# Replacements in a minibinder against a metallopeptidase family protein

A histidine stands out at this site, the first in the HExxH motif typical of zinc peptidases. The target is a metallopeptidase family protein, possibly one domain of it, and the binder is a 68-residue minibinder. All structures and outcomes here come from a prediction model, and real binding may differ.

Target sequence: MFPVSRERFEAAVMQAIEAIPAEFQPYLEDIHFLVADDSGLRLFGLYEGAGVLAETNLPPRITLFKDTHEHFAESWQELETQVRRTLEHEIGHHFQMGEQELPH

Starting binder: MSSYRSKPPAAVRFARAIVEQLPSSEIQEEIDGIRNDPEAYARRYGGEFAGFTQEEKIEMLEEVLAEQ

Predicted complex (target, then binder):
């Protein structure tokens, strides 16, 4: 377990988004990124596509769960690495659903 | 038809772009990590990796590694 402030966790998430290769950055603008404290299921992240949210007219949503990352990390480096992996996983899921055409 | 390349083209392109940024030593470490402790890997990703099976992930990693 490696507890961090919400502010520090959010900074790690922002850094991970910015680290995504530049060619994909325009397509990330369509996604709403959230931080939540706990999923109740020890999930690292959750992707909710536009089809799931269409009745609310909300964009696709990716949530990263702070408590889960803190629970499994033993250091800042481990937590930061896992945040990056979680983000890559959920963004990959977004493209897996075929909701976006990739940049040229 | 279990190849990672059967997935939507956008997902394949994105996943490959992430892996292609890694040095060969880190690609090999990821392959070894999946092969040596697949249950630990599955716990991290909840059983699957965004629609890629572990075999599909290894296929992609090995392909990129061979290109380097």
């Amino acid at each position: 377990m490696f507890p961090v402030s919400r502010e520090r966790f959010e900074a790690a998430v922002m850094q991970a988004i910015e680290a995504i290769p530049a060619e994909f950055q325009p397509y990330l603008e369509d996604i709403h990124f959230l931080v939540a404290d706990d999923s109740g299921l020890r999930l690292f992240g959750l992707y909710e596509g536009a089809g799931v949210l269409a009745e609310t007219n909300l964009p696709p949503r990716i949530t990263l769960f702070k408590d889960t990352h803190e629970h499994f990390a033993e250091s800042w480096q481990e937590l930061e690495t896992q945040v990056r992996r979680t983000l890559e996983h959920e963004i990959g899921h977004h493209f897996q659903m075929g909701e976006q055409e990739l940049p040229h | 038809m279990s190849s990672y390349r059967s997935k939507p083209p956008a997902a394949v392109r994105f996943a490959r772009a992430i892996v292609e940024q890694l040095p060969s030593s880190e690609i090999q470490e990821e392959i070894d990590g999946i092969r040596n402790d697949p249950e630990a890997y599955a716990r991290r990703y909840g059983g699957e990796f965004a629609g890629f099976t572990q075999e599909e992930k290894i296929e992609m990693l090995e392909e990129v590694l061979a290109e380097q």

That histidine is target H89. Each step makes replacements in the current lead, the best binder so far, and is compared with it.

## R44→Y and A50→V

Binder R44, in helix 3, hydrogen-bonds to target Q82 and sits near the like-charged target R85. Loop residue A50 touches target H89, and its backbone bonds to target H89 and Q96. The variant ranks worse. Y44 lies against target F72, and V50 against target H89 and H93. Losing the hydrogen bonds at both positions may outweigh these contacts.

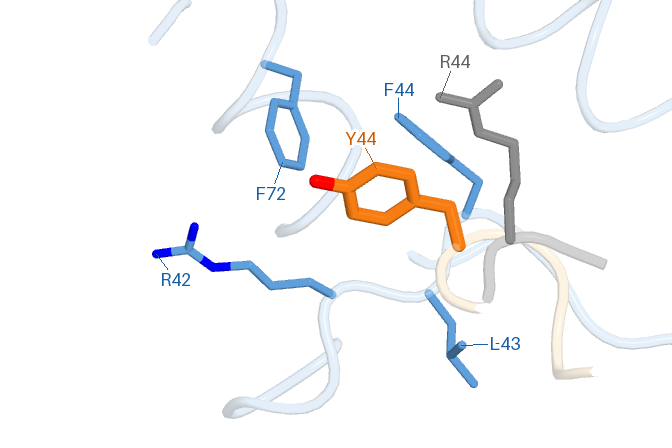
R44→Y near target F44 and F72, with the old binder overlaid on the new pose, the old side chain gray, the new one orange and target residues blue. Here and below, any dashes link polar atoms that lie close in one sampled model; some don't hold up in repeat predictions, and the text doesn't count them.

## R13→V, F14→V and R44→L

In binder helix 1, R13 forms a salt bridge with target E23, touches F24 and L102, and bonds to the P103 backbone. F14 nestles among target I20, F24, I91, G92 and F95, while R44 bonds to target Q82. This combination comes out far behind in the prediction. The model cannot place it reliably, perhaps because valines can neither fill the hydrophobic pocket nor pair with E23.

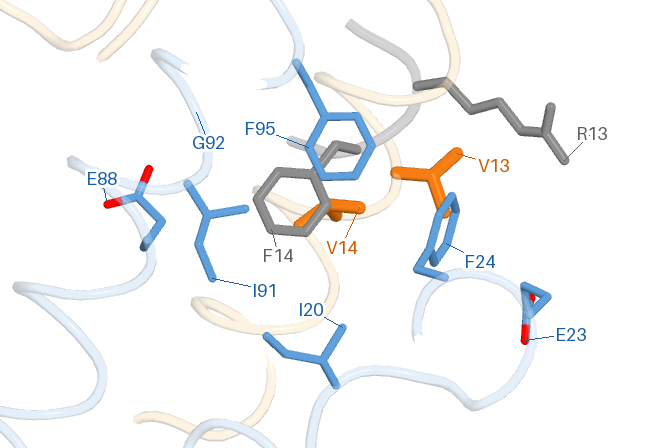
F14→V and R13→V beside target I20, E23, F24 and F95.

## A11→K, F49→L and F52→W

Binder A11, in helix 1, rests against target F95 and Q96. In the loop, F49 grazes target H89 and F52 grazes target Q96. The result is inferior by the score. K11 bonds to Q96 but leaves F95, L49 stays peripheral, and W52 finds no lasting partner. Binder P8 and A50 also lose their hold on Q96, which may contribute.

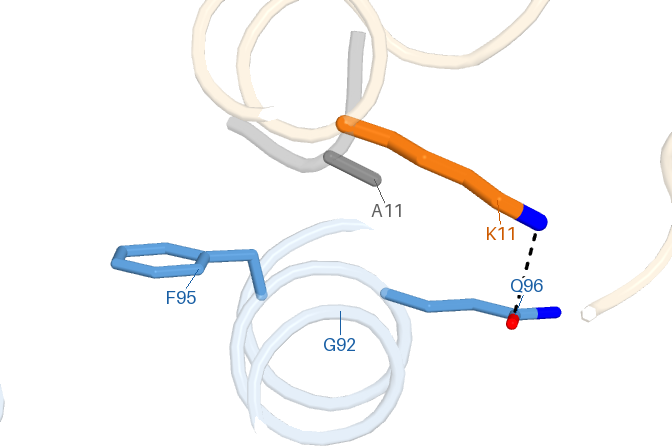
A11→K with target G92, F95 and Q96.

## A11→M and F49→K

Binder A11 again starts against target F95 and Q96, with F49 skimming target H89. The ranking hardly moves, so the current lead stays. M11 keeps both of alanine's partners, while K49 has no consistent contact. Position 11 seems to have room for a longer nonpolar chain.

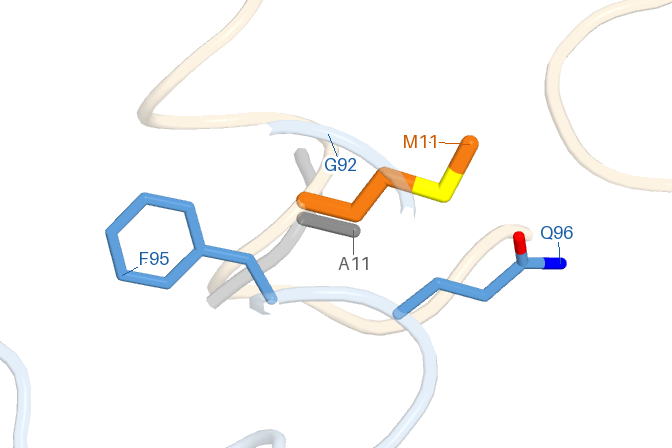
A11→M with target G92, F95 and Q96.

## R44→K and A50→P

Binder R44 bonds to target Q82, and A50 uses its backbone to hold target H89 and Q96. The pair finishes level with the current lead and is not kept. K44 only brushes Q82, while P50 lies across target H89, G92 and H93. A gain at one position may cancel a loss at the other.

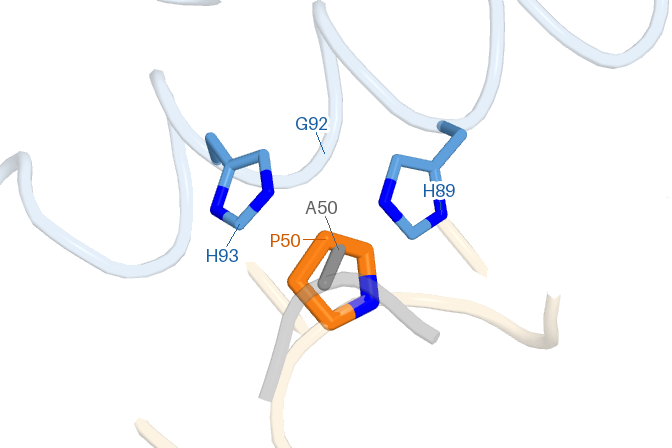
A50→P with target H89, G92 and H93.

## I18→S and G51→S

Binder I18, in helix 1, spans target P21 and E88, and loop residue G51 just reaches target Q96. The variant comes out behind in the prediction. S18 retains only E88, S51 lightly touches target H93 and Q96, and binder F14 loses target I20. A smaller, polar residue at 18 may loosen the hydrophobic patch.

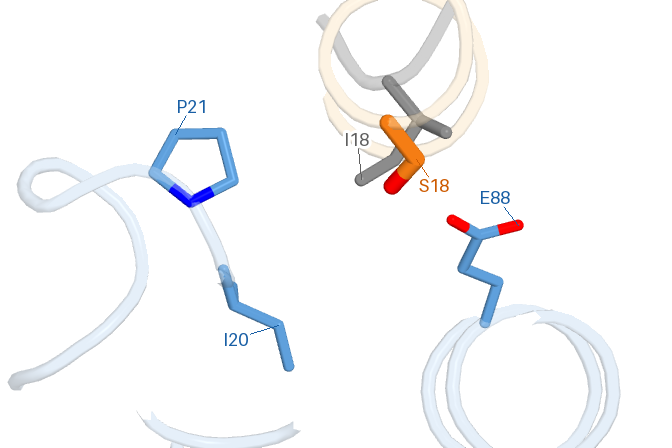
I18→S with target I20, P21 and E88.

## F14→R and F52→H

Binder F14 fills the pocket around target F24 and F95, whereas F52 is at the fringe, by target Q96. These replacements rank far worse, and no dependable binding geometry emerges. The cost of putting a charge in a nonpolar pocket is the likeliest reason.

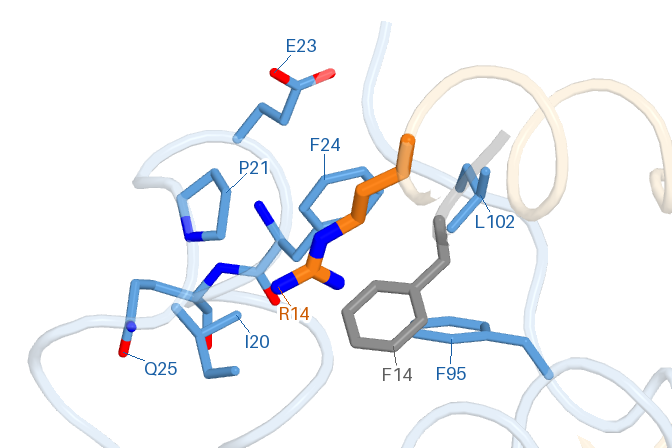
F14→R, overlaid on the earlier design's pose, near target I20, F24 and F95.

## F49→Q

Binder F49 makes only a glancing contact with target H89. The prediction is essentially unchanged. Q49 is just as marginal, suggesting that the aromatic ring adds little. The salt bridge from binder R13 to target E23 also disappears, at no evident cost.

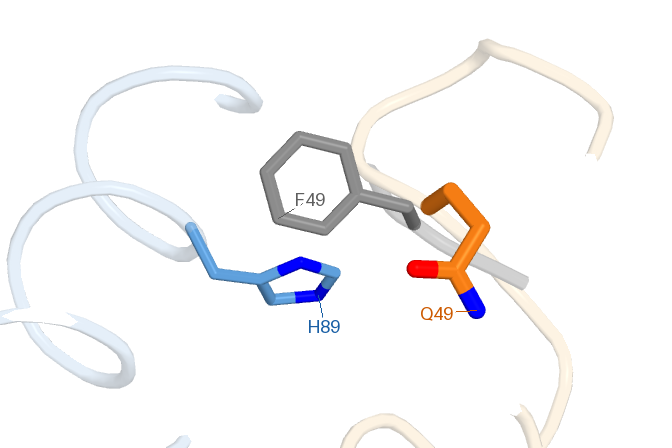
F49→Q beside target H89.

## R13→L, E30→D and Y45→L

Binder R13 pairs with target E23, and E30, in helix 2, with target R85. Y45, in helix 3, leans on target R85 and H89. The trio is predicted to destabilize the complex. L13 merely grazes target F24, D30 keeps its salt bridge, and L45 trades H89 for target Q82. The lost reach of either arginine or tyrosine could be responsible.

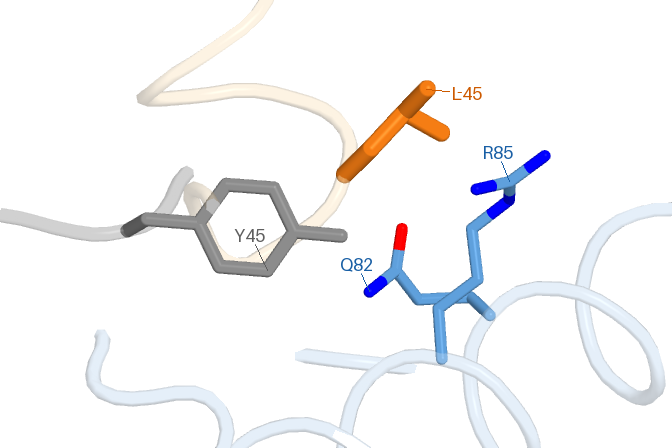
Y45→L with target Q82 and R85, the old binder overlaid on the new pose.

## R43→Q and F49→T

Binder R43, in helix 3, brushes target F44, as F49 does target H89. The score does not separate the variant from the current lead. Q43 has no persistent contact, and the T49 backbone bonds to target H93. Both side chains appear dispensable.

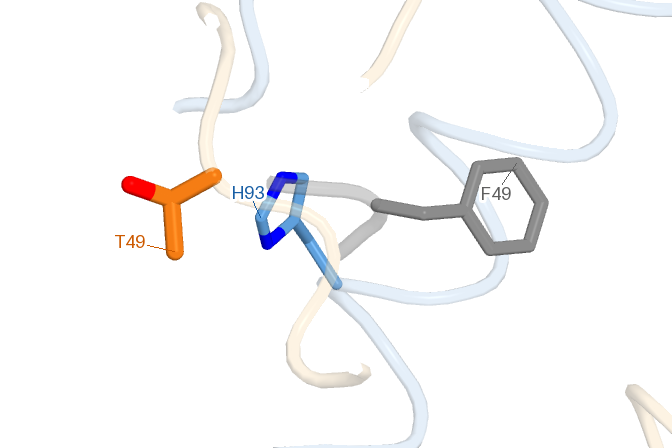
F49→T beside target H93, the old binder overlaid on the new pose.

## R13→K, Q21→E and E48→K

Besides pairing with target E23, binder R13 reaches target F24, L102 and P103. Q21, in helix 1, touches target P21, and loop residue E48 skims target H89. The design ranks worse. K13 keeps only the salt bridge, E21 still meets P21, and K48 loses touch with the target. Charge alone may not substitute for arginine's broader contact, though the other replacements also alter charge.

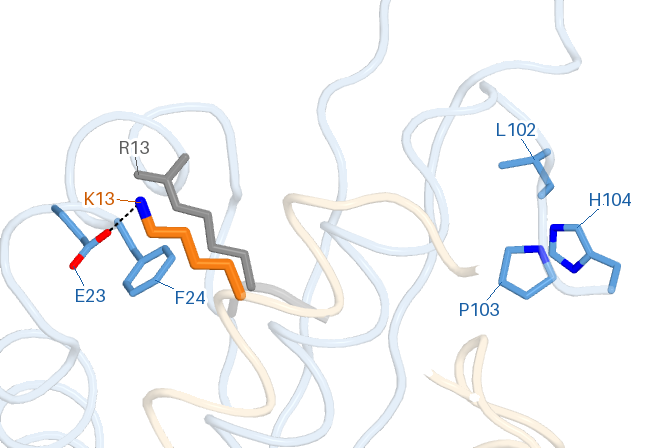
R13→K with target E23, F24, L102 and P103.

## F49→L

Binder F49, at the edge of target H89, is replaced alone. The outcome is effectively a tie, and L49 touches H89 just as faintly. This points to A11→K or F52→W as the source of the earlier setback that included this replacement.

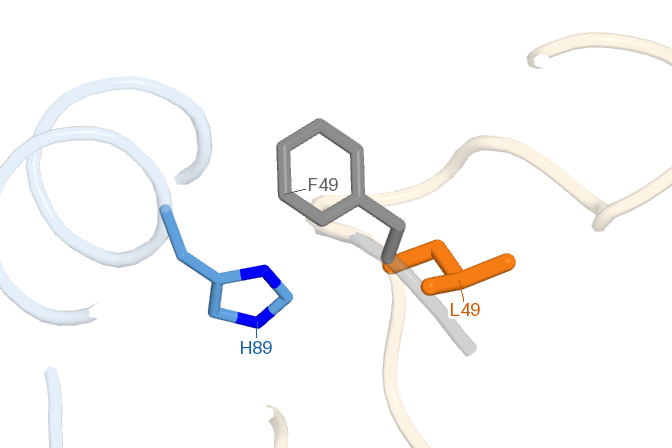
F49→L beside target H89.

## Q21→N, E30→Y and F49→W

Binder Q21 rests on target P21, E30 pairs with target R85, and F49 grazes target H89. By the score, the variant is inferior. N21 nearly loses P21, Y30 lies against R85 with no charge to pair, and W49 settles on H89. Binder E26 and E29 form new salt bridges to R85, but A10 and A11 leave target F95. Weaker seating of helix 1 may explain the drop.

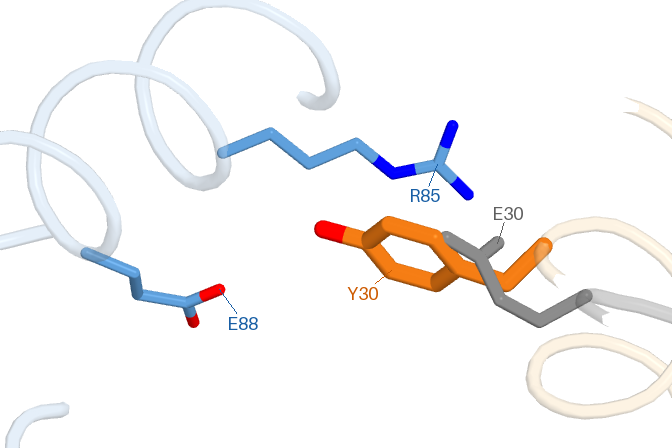
E30→Y with target R85 and E88.

## R13→W, I18→N and Y45→T

Binder R13 holds target E23 and F24, I18 covers target P21 and E88, and Y45 meets target R85 and H89. The set falls far behind in the prediction, with no trustworthy placement. Disturbing three contact points together probably removes too much support.

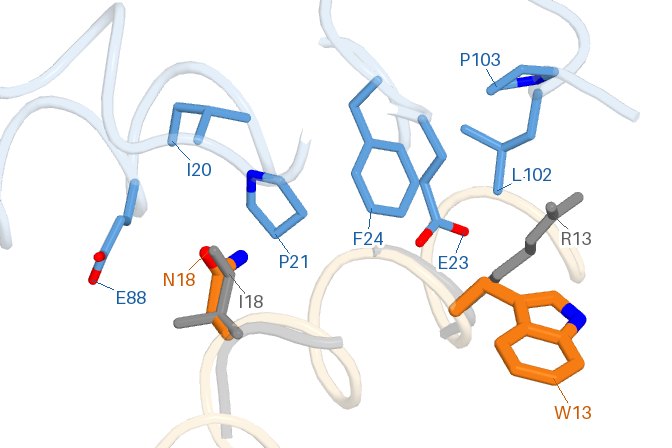
R13→W and I18→N, overlaid on the earlier design's pose, near target P21, E23, F24 and E88.

## F14→D and F49→Y

Binder F14 occupies the pocket lined by target I20, F24, I91 and F95, and F49 borders target H89. The variant ranks far worse, and its position on the target is uncertain. Since position 49 tolerates varied residues, the short, charged aspartate is the probable cause.

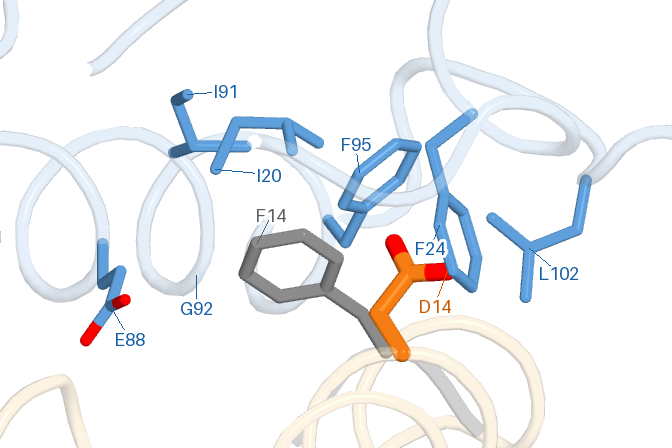
F14→D, overlaid on the earlier design's pose, among target I20, F24, I91 and F95.

## A50→P

Binder A50 touches target H89, with backbone bonds to target H89 and Q96. Proline here is predicted to stabilize the complex, and this design becomes the current lead. P50 covers target H89, G92 and H93, giving up the bond to H89 but keeping the one to Q96. Its ring probably fits the space over the glycine and may stiffen the loop. The earlier tie suggests that R44→K offset this benefit in that setting.

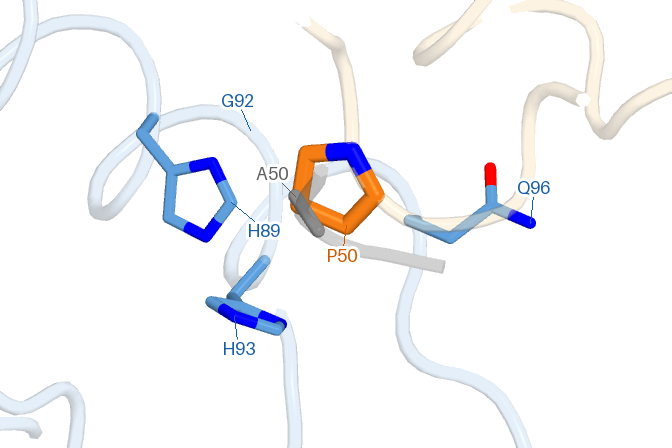
A50→P with target H89, G92, H93 and Q96.

## A10→M and E48→G

In the current lead, binder A10 in helix 1 touches target F95, while E48 rests on target H89 and bonds to it through the backbone. The pair comes out ahead in the prediction and is carried forward. M10 reaches target F24 and Y27 as well as F95, and G48 keeps the backbone bond. Flexible, nonpolar methionine suits this aromatic cluster and plausibly helps, although neither replacement is tested alone.

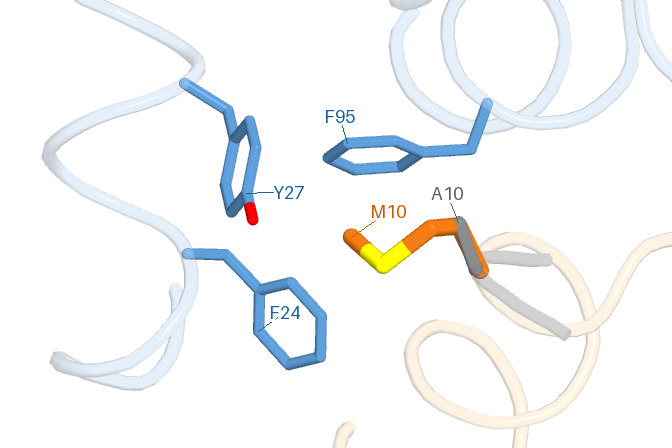
A10→M with target F24, Y27 and F95.

## F14→W and P50→L

Binder F14 now touches target E88 along with its usual pocket, and P50 covers target H89, G92 and H93. The variant is far inferior by the score. W14 stays in the pocket and bonds to the E88 backbone, but both it and L50 lose G92. Binder A17 and I18 come away from target P21, suggesting that the added bulk displaces helix 1.

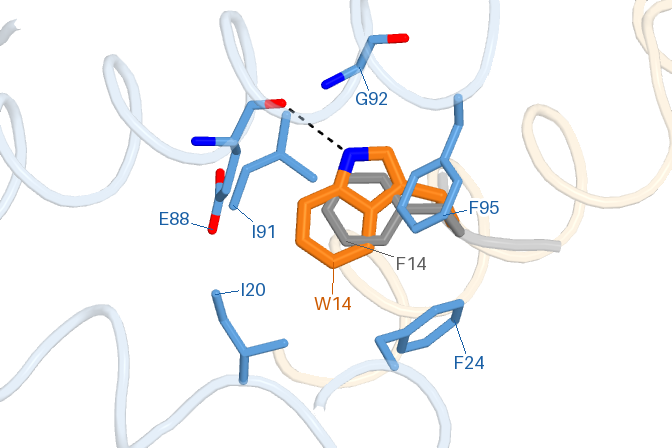
F14→W among target I20, F24, E88, I91, G92 and F95.

## K7→Q, R44→K and G46→Q

All three binder residues make only faint contacts in the current lead: loop residue K7 with target Q96, R44 with target Q82, and loop residue G46 with target H89. The variant ranks better and becomes the current lead. Q7 hydrogen-bonds to Q96, and K44 remains marginal. Q46 lies against target F44 and H89, with a backbone bond to the histidine. The glutamines' new contacts probably account for the gain, though their shares are unknown.

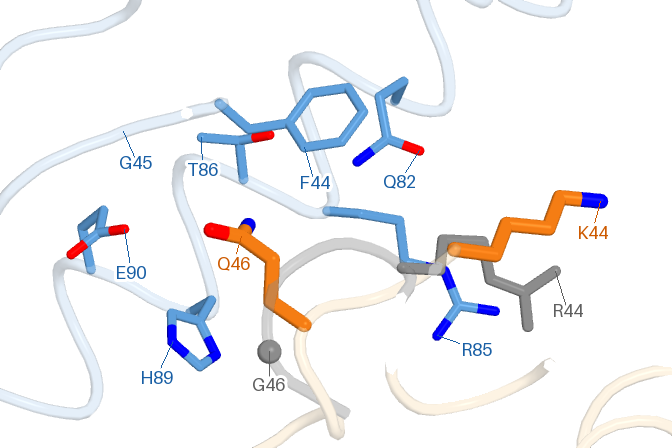
G46→Q and R44→K near target F44, Q82, R85 and H89.

## The combined replacements

The best design carries K7→Q, A10→M, R44→K, G46→Q, E48→G and A50→P. It ranks far better than the start, and its interface is predicted with confidence.

Final binder: MSSYRSQPPMAVRFARAIVEQLPSSEIQEEIDGIRNDPEAYARKYQGGFPGFTQEEKIEMLEEVLAEQ

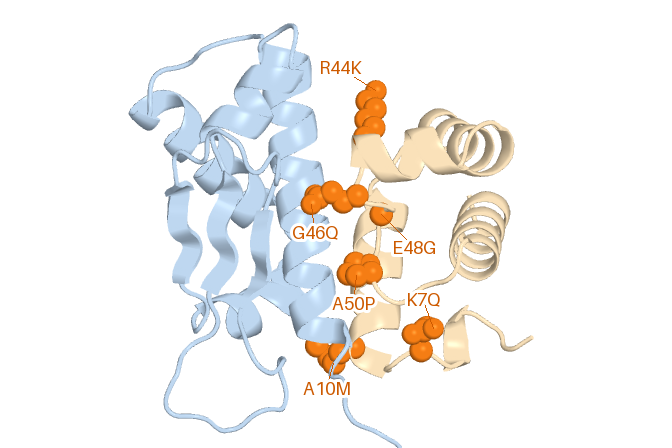
The final complex, with the target pale blue, the binder pale orange and side chains that differ from the start as orange spheres.

## What this target wants from a binder

The predictions favor a nonpolar face on binder helix 1, centered on F14 in the pocket formed by target I20, F24, I91, G92 and F95. Around it, they favor methionine at 10 for the target's aromatic cluster, alanine or methionine at 11, isoleucine at 18 over target P21, and arginine at 13 for target E23 and F24.

Along the target's histidine-bearing helix, the clearest preference is for proline at binder position 50, the only gain traced to a single replacement. The best design also uses backbone bonds from positions 46 and 48 to target H89, glutamine at 7 for target Q96, and E30 and Y45 against target R85. Binder position 49 accepts many side chains.

The predictions argue most strongly against small, charged or oversized residues at binder position 14. Designs that replace R13, put a small polar residue at 18, or put valine or leucine at 50 also fall behind, although each of these replacements comes with others.